The target is a kinase from Bacillales, possibly just one domain of it.

Target sequence: MNWNPGDIVRVAQRTGEYIAEVLEIHDSKLLVKVLAVTKFPTQGDLHSSYEVDVPLFHQRPALSYMEKFMTPVQGLIRYNGAIPDYKESVRQAMEREMEKLSKMAAWAERCLVELEKMHKEAFTNTK

Starting binder sequence: SEEEERLMNEAFQALLEARIIAQEEDENPFQIFLVERIVEKARDYLENGEIGKAISLLEEGKSIVKNPKVKELLERTIKVLKKLQ

Structure prediction before any mutation:
């Protein structure tokens, strides 16, 4: 697929996803400019998923409005829709990520409650 | 070659589409997270020229993912990558 300056694409950058404008075309890469966030980056250490006690558990911000980055020419998807407002796109992407994480946390907490009951009945209940 | 570049482009597009569909259509957050991790690792393997490892990962991922549209995209990616071997 051939890209041209001004084309609008969906593009992944690390764990985030964006709507971006193609600015420059280089041999194997494109220079693109961020217009909106469609998936907020995954938080924490990418090599130790689910581990909270890692040395580099840091916040992972989304790319800023109008931020430029180089991305491979491969794997981009043409975007033909309305370009969302950047600030609103960030809010919605963050809220989706928060909802996902909240559901996972709630499930894990419920599992722990049930396991603690069984453990208490089997091993620690002396009265 | 142009054919190899076209096939690689098709594979990366299918992987991005799979992540988009999971994010937009899956209600199970564990499935969404699973697809995110599979796609990110497959892309990493492909960027490093490790096509065989990408295929193995995607075969395993296909067996665990429940969304049929995502399964189909993973299968399509596998078929494309096998042409590159």
């Amino acid at each position: 697929m051939n890209w041209n300056p001004g084309d609008i694409v969906r593009v992944a950058q690390r764990t985030g996803e964006y709507i971006a404008e193609v600015l420059e075309i280089h041999d194997s890469k494109l220079l693109v400019k961020v217009l909106a966030v469609t998936k907020f980056p995954t938080q924490g250490d990418l090599h130790s998923s689910y581990e909270v006690d890692v040395p580099l558990f840091h916040q992972r911000p989304a790319l800023s409005y109008m931020e430029k980055f180089m991305t491979p020419v491969q794997g981009l998807i043409r975007y033909n829709g309305a370009i969302p407002d950047y600030k609103e796109s960030v809010r919605q992407a963050m809220e989706r990520e928060m909802e996902k994480l909240s559901k996972m946390a709630a499930w894990a907490e419920r599992c722990l409650v049930e396991l603690e009951k069984m453990h208490k009945e089997a091993f620690t209940n002396t009265k | 070659s142009e054919e190899e570049e076209r096939l690689m482009n098709e594979a990366f597009q299918a992987l991005l589409e799979a992540r988009i569909i999971a994010q937009e259509e899956d209600e199970n957050p564990f499935q969404i997270f699973l697809v995110e991790r599979i796609v990110e690792k497959a892309r990493d393997y492909l960027e490093n020229g490790e096509i065989g490892k990408a295929i193995s990962l995607l075969e395993e991922g296909k067996s665990i993912v429940k969304n049929p549209k995502v399964k189909e995209l993973l299968e399509r990616t596998i078929k494309v990558l096998k042409k590159l071997q």

Nothing here has been tested at the bench: every structure and every effect on binding is computed.

The first variant makes Q13T in helix 1 of the starting binder, which is the initial reference. Gln13 lies against target Gly75 and hydrogen-bonds to the backbone of Leu76. On this prediction, Q13T would leave binding about the same. Thr13 only grazes target Gly75, Leu76 and Ile77, so the hydrogen bond seems dispensable with this side chain in place. Gln13 stays.

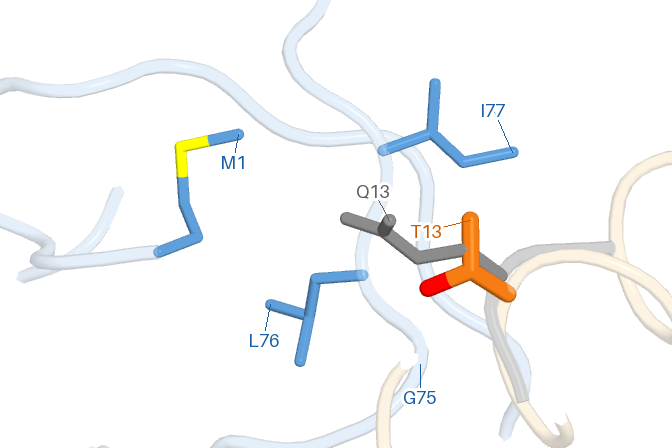
Q13T beside target Gly75, Leu76 and Ile77, with the old side chain in gray, the new one in orange and target residues in blue. In every panel, a dashed line is a polar contact in that particular model; the description keeps to bonds found in a majority of the models.

M8L changes a helix 1 methionine that rests on target Gln74. With the reference as the baseline, it keeps predicted affinity about level. Leu8 makes only a glancing contact with Gln74, which suggests that close packing here contributes little. The substitution is not kept.

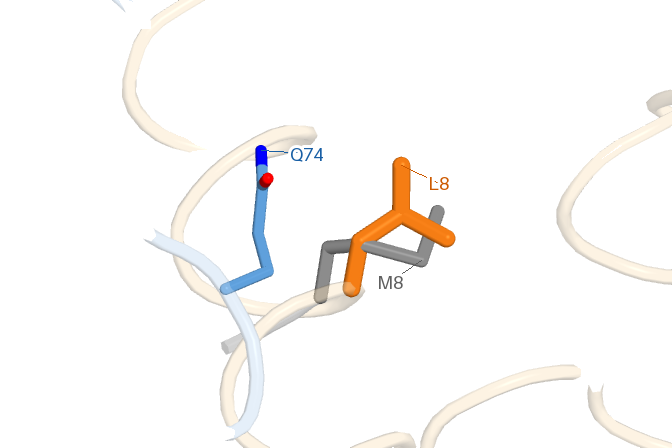
M8L next to target Gln74.

Through L16F, the binder changes a helix 1 leucine that touches target Glu17 and Ile77. Its modelled affinity rises. Phe16 keeps both partners and also reaches target Arg10, Val11 and Ala12. Binder Arg19 gains a hydrogen bond to the backbone of target Thr15 and binder Gln23 gains one to Glu17, while binder Glu40 leaves Thr15. The broad ring probably covers this strand surface more fully than leucine can. This variant becomes the reference.

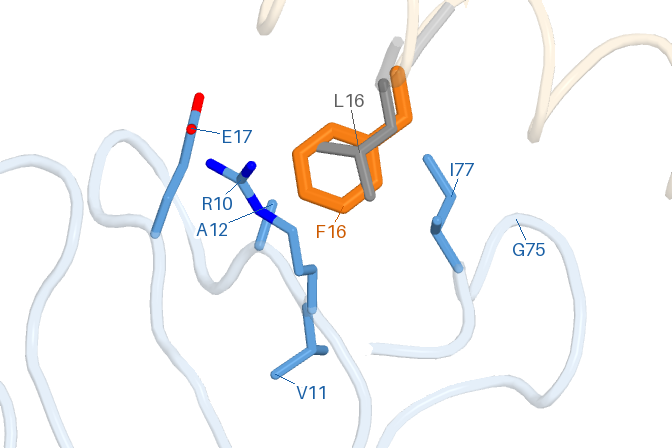
L16F among target Arg10, Val11, Ala12, Glu17 and Ile77.

Binder Asn9, in helix 1, sits against target Gln74 and hydrogen-bonds to the backbone of Gly75. With N9D, the predicted association seems to hold. Asp9, similar in shape, preserves both contacts and adds a hydrogen bond to the backbone of target Met1. That bond brings no evident benefit, and Asn9 remains.

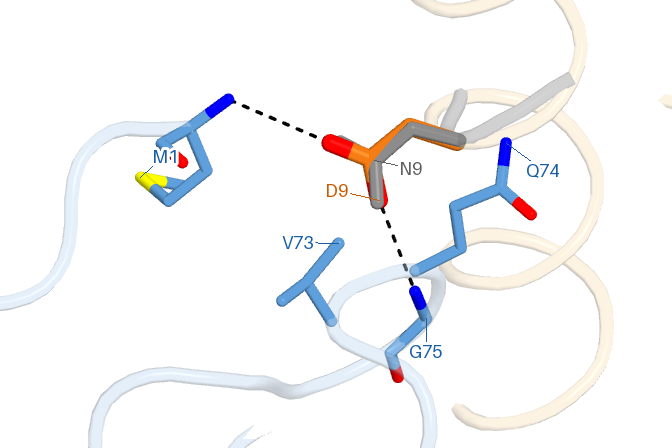
N9D near target Met1, Gln74 and Gly75.

Q23Y replaces a glutamine late in helix 1 that hydrogen-bonds to target Glu17 and touches Lys39. The prediction is that Q23Y would make binding stronger. Tyr23 keeps the Lys39 contact, lies against target Arg96, and forms a backbone hydrogen bond with Arg96 and another hydrogen bond with Glu97. Binder Asp26 and Glu27 gain backbone hydrogen bonds with target Arg96 and Lys103, respectively, while binder Glu36 loses its salt bridge to Lys100 and pairs with Lys39.

Tyrosine likely suits this site because its ring can rest on the hydrocarbon parts of lysine and arginine while its hydroxyl remains available to polar partners. Q23Y joins the reference.

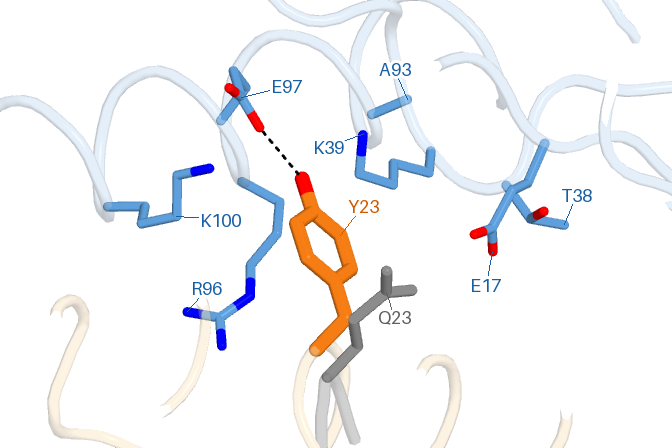
Q23Y with target Glu17, Lys39, Arg96 and Glu97.

F16R substitutes the binder ring that spans target Arg10, Val11, Ala12, Glu17 and Ile77. Against the reference, it lowers predicted affinity sharply. Arg16 retains only Ile77 and adds a hydrogen bond to the Gly75 backbone. Binder Arg19 stops packing against target Glu17, and binder Tyr23 and Asp26 lose their backbone bonds with Arg96. A flexible, charged chain appears to be a poor replacement for a flat hydrophobic face, and Phe16 stays.

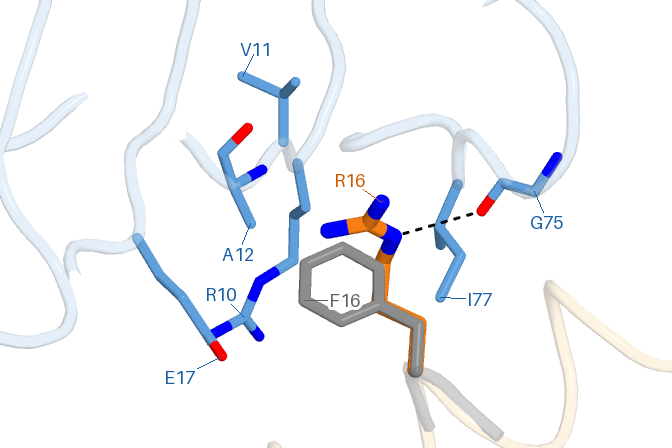
F16R with target Arg10, Val11, Ala12, Glu17, Gly75 and Ile77.

The next substitution is I20K, at a helix 1 isoleucine that leans on target Arg10. Computed affinity falls steeply. The complex has no reliably predicted arrangement, so no new contacts can be assigned. A positive charge beside Arg10 is a plausible cause, along with the loss of hydrophobic packing. Ile20 is retained.

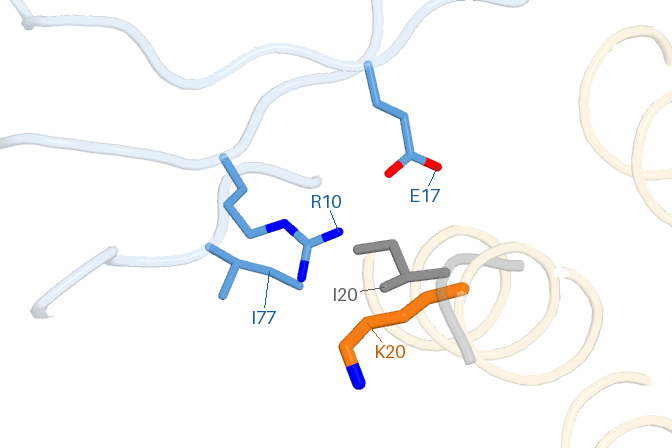
I20K near target Arg10, Glu17 and Ile77.

Binder Phe12, in helix 1, covers target Gln74. With F12G, the modelled association seems to deteriorate. Gly12 only brushes target Gly75. Binder Asp26 and Glu27 lose their backbone bonds to the target, although Glu36 regains its salt bridge with target Lys100. Removing the ring probably costs buried surface, and glycine may also loosen the helix. The reference keeps Phe12.

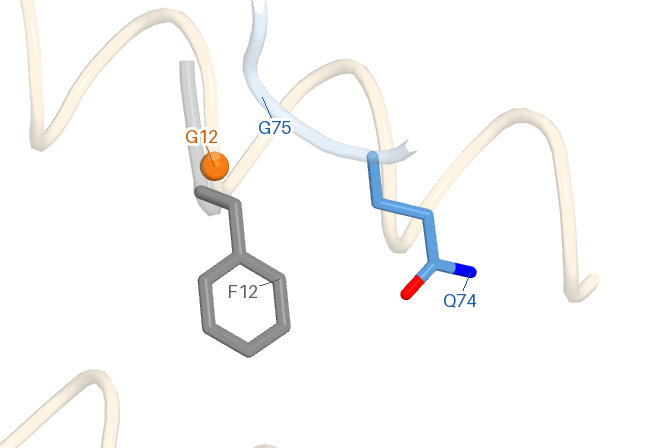
F12G beside target Gln74 and Gly75.

Q13A shortens the binder glutamine that touches target Gly75 and bonds to the Leu76 backbone. On this prediction, it would make binding weaker. Ala13 has only faint contact with target Gly75 and Ile77. Binder Asn9 loses its bond to Gly75, and Tyr23 and Asp26 lose theirs to Arg96, while the salt bridge from binder Glu36 to target Lys100 returns.

Threonine also lacks the Leu76 bond yet is tolerated in the starting design, so that loss is unlikely to be the whole explanation. Alanine may simply fill too little space. Gln13 stays.

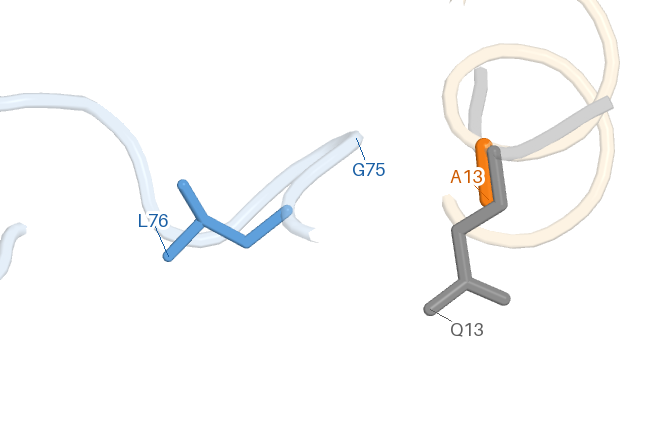
Q13A beside target Gly75 and Leu76.

V39S changes a valine in binder helix 2 that has no lasting contact with the target. Relative to the reference, it raises predicted affinity. Ser39 has no lasting contact either. Binder Arg43, a turn further along, gains a hydrogen bond to the backbone of target Gln74, while Arg19 stops packing against target Glu17. The effect is presumably indirect, perhaps a small shift in how the helices sit. V39S is carried forward.

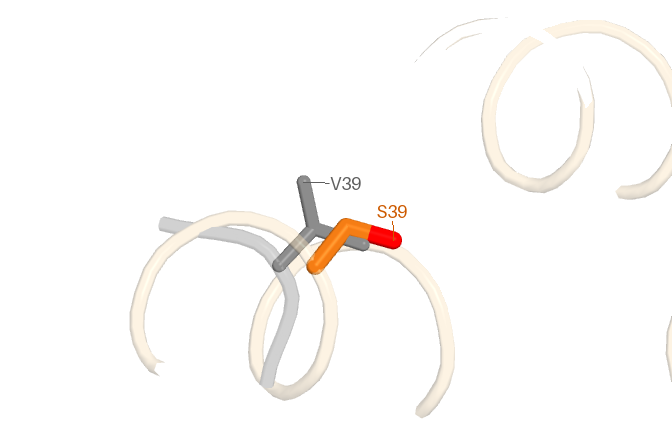
V39S, with no target residue close enough to be drawn.

F16R is now made in the Ser39 reference, where Phe16 still spans target Arg10, Val11, Ala12, Glu17 and Ile77. Modelled affinity falls a long way. Arg16 again has just Ile77 and the Gly75 backbone as partners, and binder Asn9 no longer packs against target Gln74. Lost coverage of the strand surface remains the likely cause, and the variant is dropped.

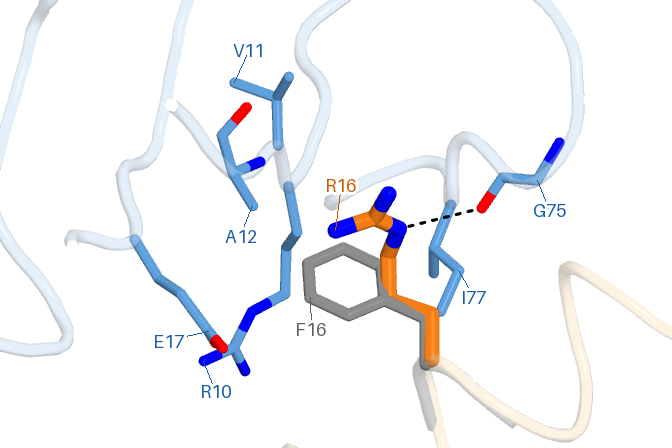
F16R facing target Arg10, Val11, Ala12, Glu17 and Ile77.

Binder Phe33, in helix 2, touches target Tyr50 and Met104 in the starting design but has no persistent contact in the current reference. With F33Q, the predicted association seems to improve. Gln33 only skims those two residues, so the contacts do not explain the gain. A polar side chain may be better suited to a position that is no longer buried against the target. F33Q enters the reference.

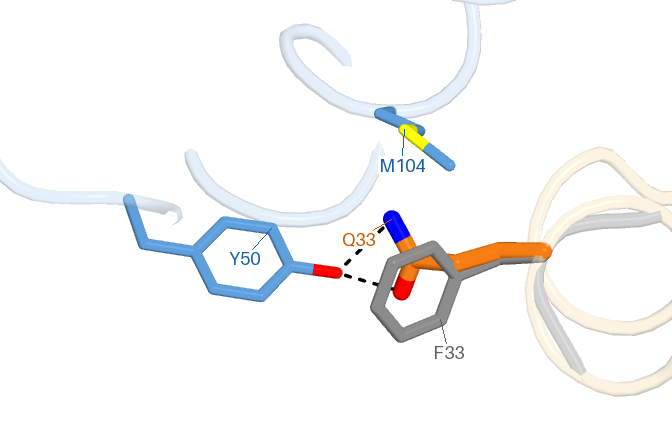
F33Q near target Tyr50 and Met104.

E25Q removes the charge from a glutamate at the end of binder helix 1 that just grazes target Arg96. By this prediction, binding would be little different. Gln25 has no regular partner on the target, and binder Arg19 comes near the similarly charged target Lys39. Position 25 seems too peripheral for its charge to matter much. Glu25 remains.

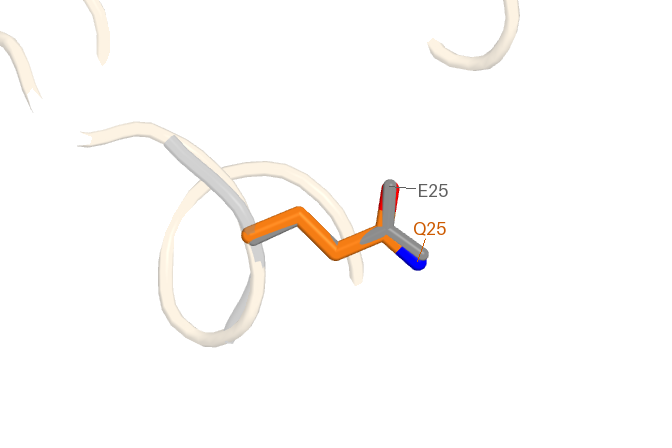
E25Q, with no target residue within drawing range.

I20Q puts an amide in place of the binder isoleucine resting on target Arg10. Compared with the reference, it lowers computed affinity. Gln20 still lies against Arg10 and now hydrogen-bonds to it, and binder Gln13 gains contact with target Ile77, so the contacts alone do not account for the decline. Together with the lysine result, it suggests a preference for a nonpolar side chain that an extra hydrogen bond cannot offset. Ile20 stays.

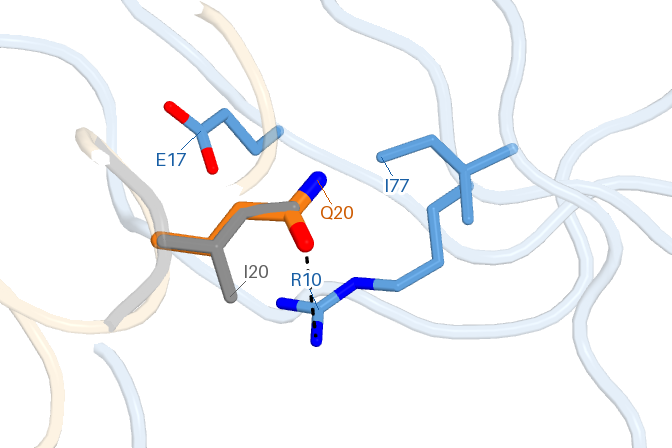
I20Q with target Arg10, Glu17 and Ile77.

The reference with Gln33 is next modified through F16R, with the ring still covering the same target patch around Val11 and Ala12. Predicted affinity drops heavily. Arg16 once more keeps Ile77 and bonds to the Gly75 backbone, while binder Glu5 and Arg43 lose their hydrogen bonds with target Gln74. These secondary losses differ between backgrounds, which points to the missing ring packing as the common cause. Phe16 is retained.

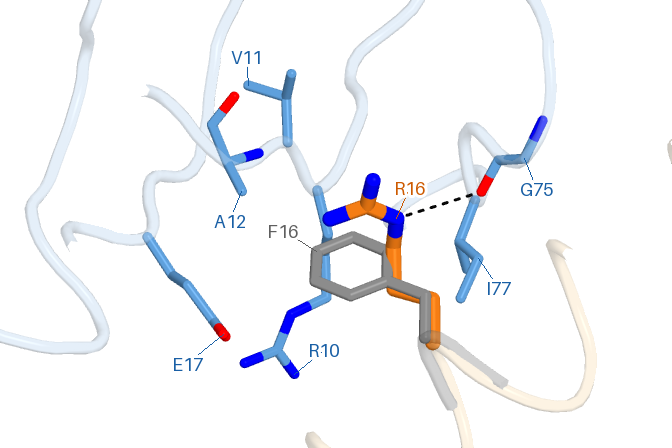
F16R near target Val11, Ala12, Gly75 and Ile77.

Q13N takes one methylene out of the binder glutamine that contacts target Gly75 and the Leu76 backbone. The modelled association seems to deteriorate markedly. Asn13 bonds to the Gly75 backbone instead, while binder Asn9 loses its own bond there and Glu5 loses its bond with Gln74. Binder Phe16 and the binder's own Glu17 gain contacts with target Gly75 and Ile77, respectively, and binder Arg19 nears the positive charge of target Lys39.

The shorter amide may compete with Asn9 and shift the helix along the target loop, a disturbance not seen with threonine. Gln13 is kept.

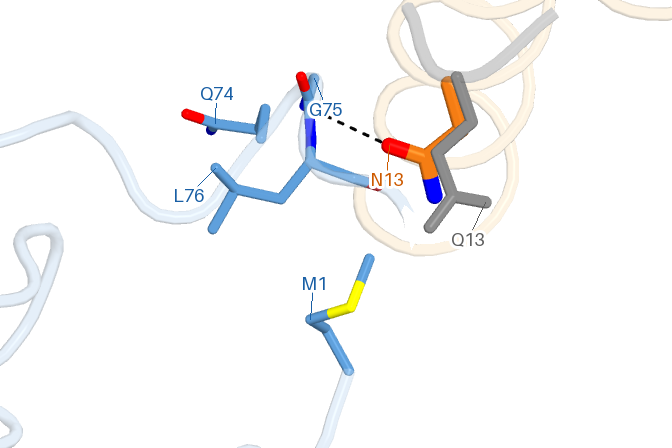
Q13N beside target Gln74, Gly75 and Leu76.

E36K reverses the charge of a glutamate in binder helix 2 that by now only lightly touches target Lys39 and Lys100. On this prediction, E36K would make binding weaker. Lys36 holds no consistent contact with the target. It probably trades attraction to those two lysines for repulsion, since charges can act without close packing. Glu36 stays.

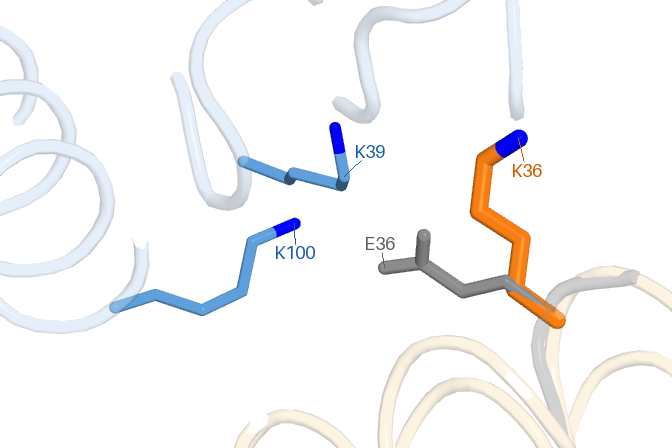
E36K near target Lys39 and Lys100.

N9D is made in the current reference, where Asn9 still rests on target Gln74 and bonds to the Gly75 backbone. Predicted affinity stays about at baseline. Asp9 again keeps both contacts and adds the bond to the target Met1 backbone, suggesting that either short polar side chain serves. The reference is unchanged.

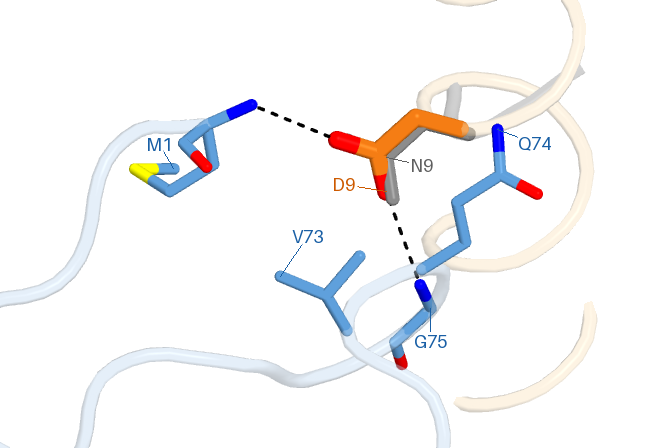
N9D with target Met1, Gln74 and Gly75.

The best design overall carries L16F/Q23Y/F33Q/V39S. It is predicted to bind far better than the starting binder, and its interface is modelled with confidence.

Final binder sequence: SEEEERLMNEAFQALFEARIIAYEEDENPFQIQLVERISEKARDYLENGEIGKAISLLEEGKSIVKNPKVKELLERTIKVLKKLQ

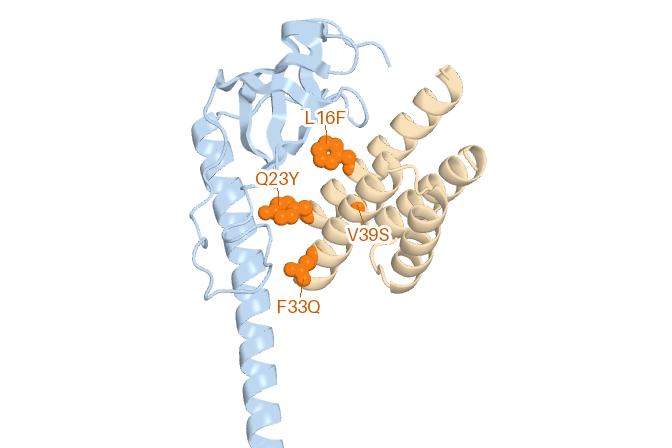
The final complex, with the target in pale blue, the binder in pale orange and the side chains that differ from the start as orange spheres.

For this target, the predictions favor a binder whose first helix presents aromatic and nonpolar side chains: Phe16 across target Arg10, Val11, Ala12, Glu17 and Ile77, Ile20 on Arg10, Phe12 on Gln74, and Tyr23 reaching Lys39, Arg96 and Glu97. Along the target loop from Gln74 to Leu76, they favor Asn or Asp at binder position 9 and Gln at 13, where Thr is tolerated in the starting design. In helix 2 they prefer Gln33 and Ser39 to the original hydrophobic residues, and Glu36 near the target's lysines.

The final model also has salt bridges from binder Arg19, Glu24 and Glu27 to target Glu17, Arg10 and Lys103, respectively. Binder Pro29, Phe30 and Ile32 lie along the target helix from Lys100 to Trp107. No variant tests these six positions.

The predictions disfavor Arg at binder position 16, Lys or Gln at 20, Gly at 12, Ala or Asn at 13, and Lys at 36. Where the binder covers the target's strands, they favor keeping hydrophobic packing over exchanging it for a hydrogen bond.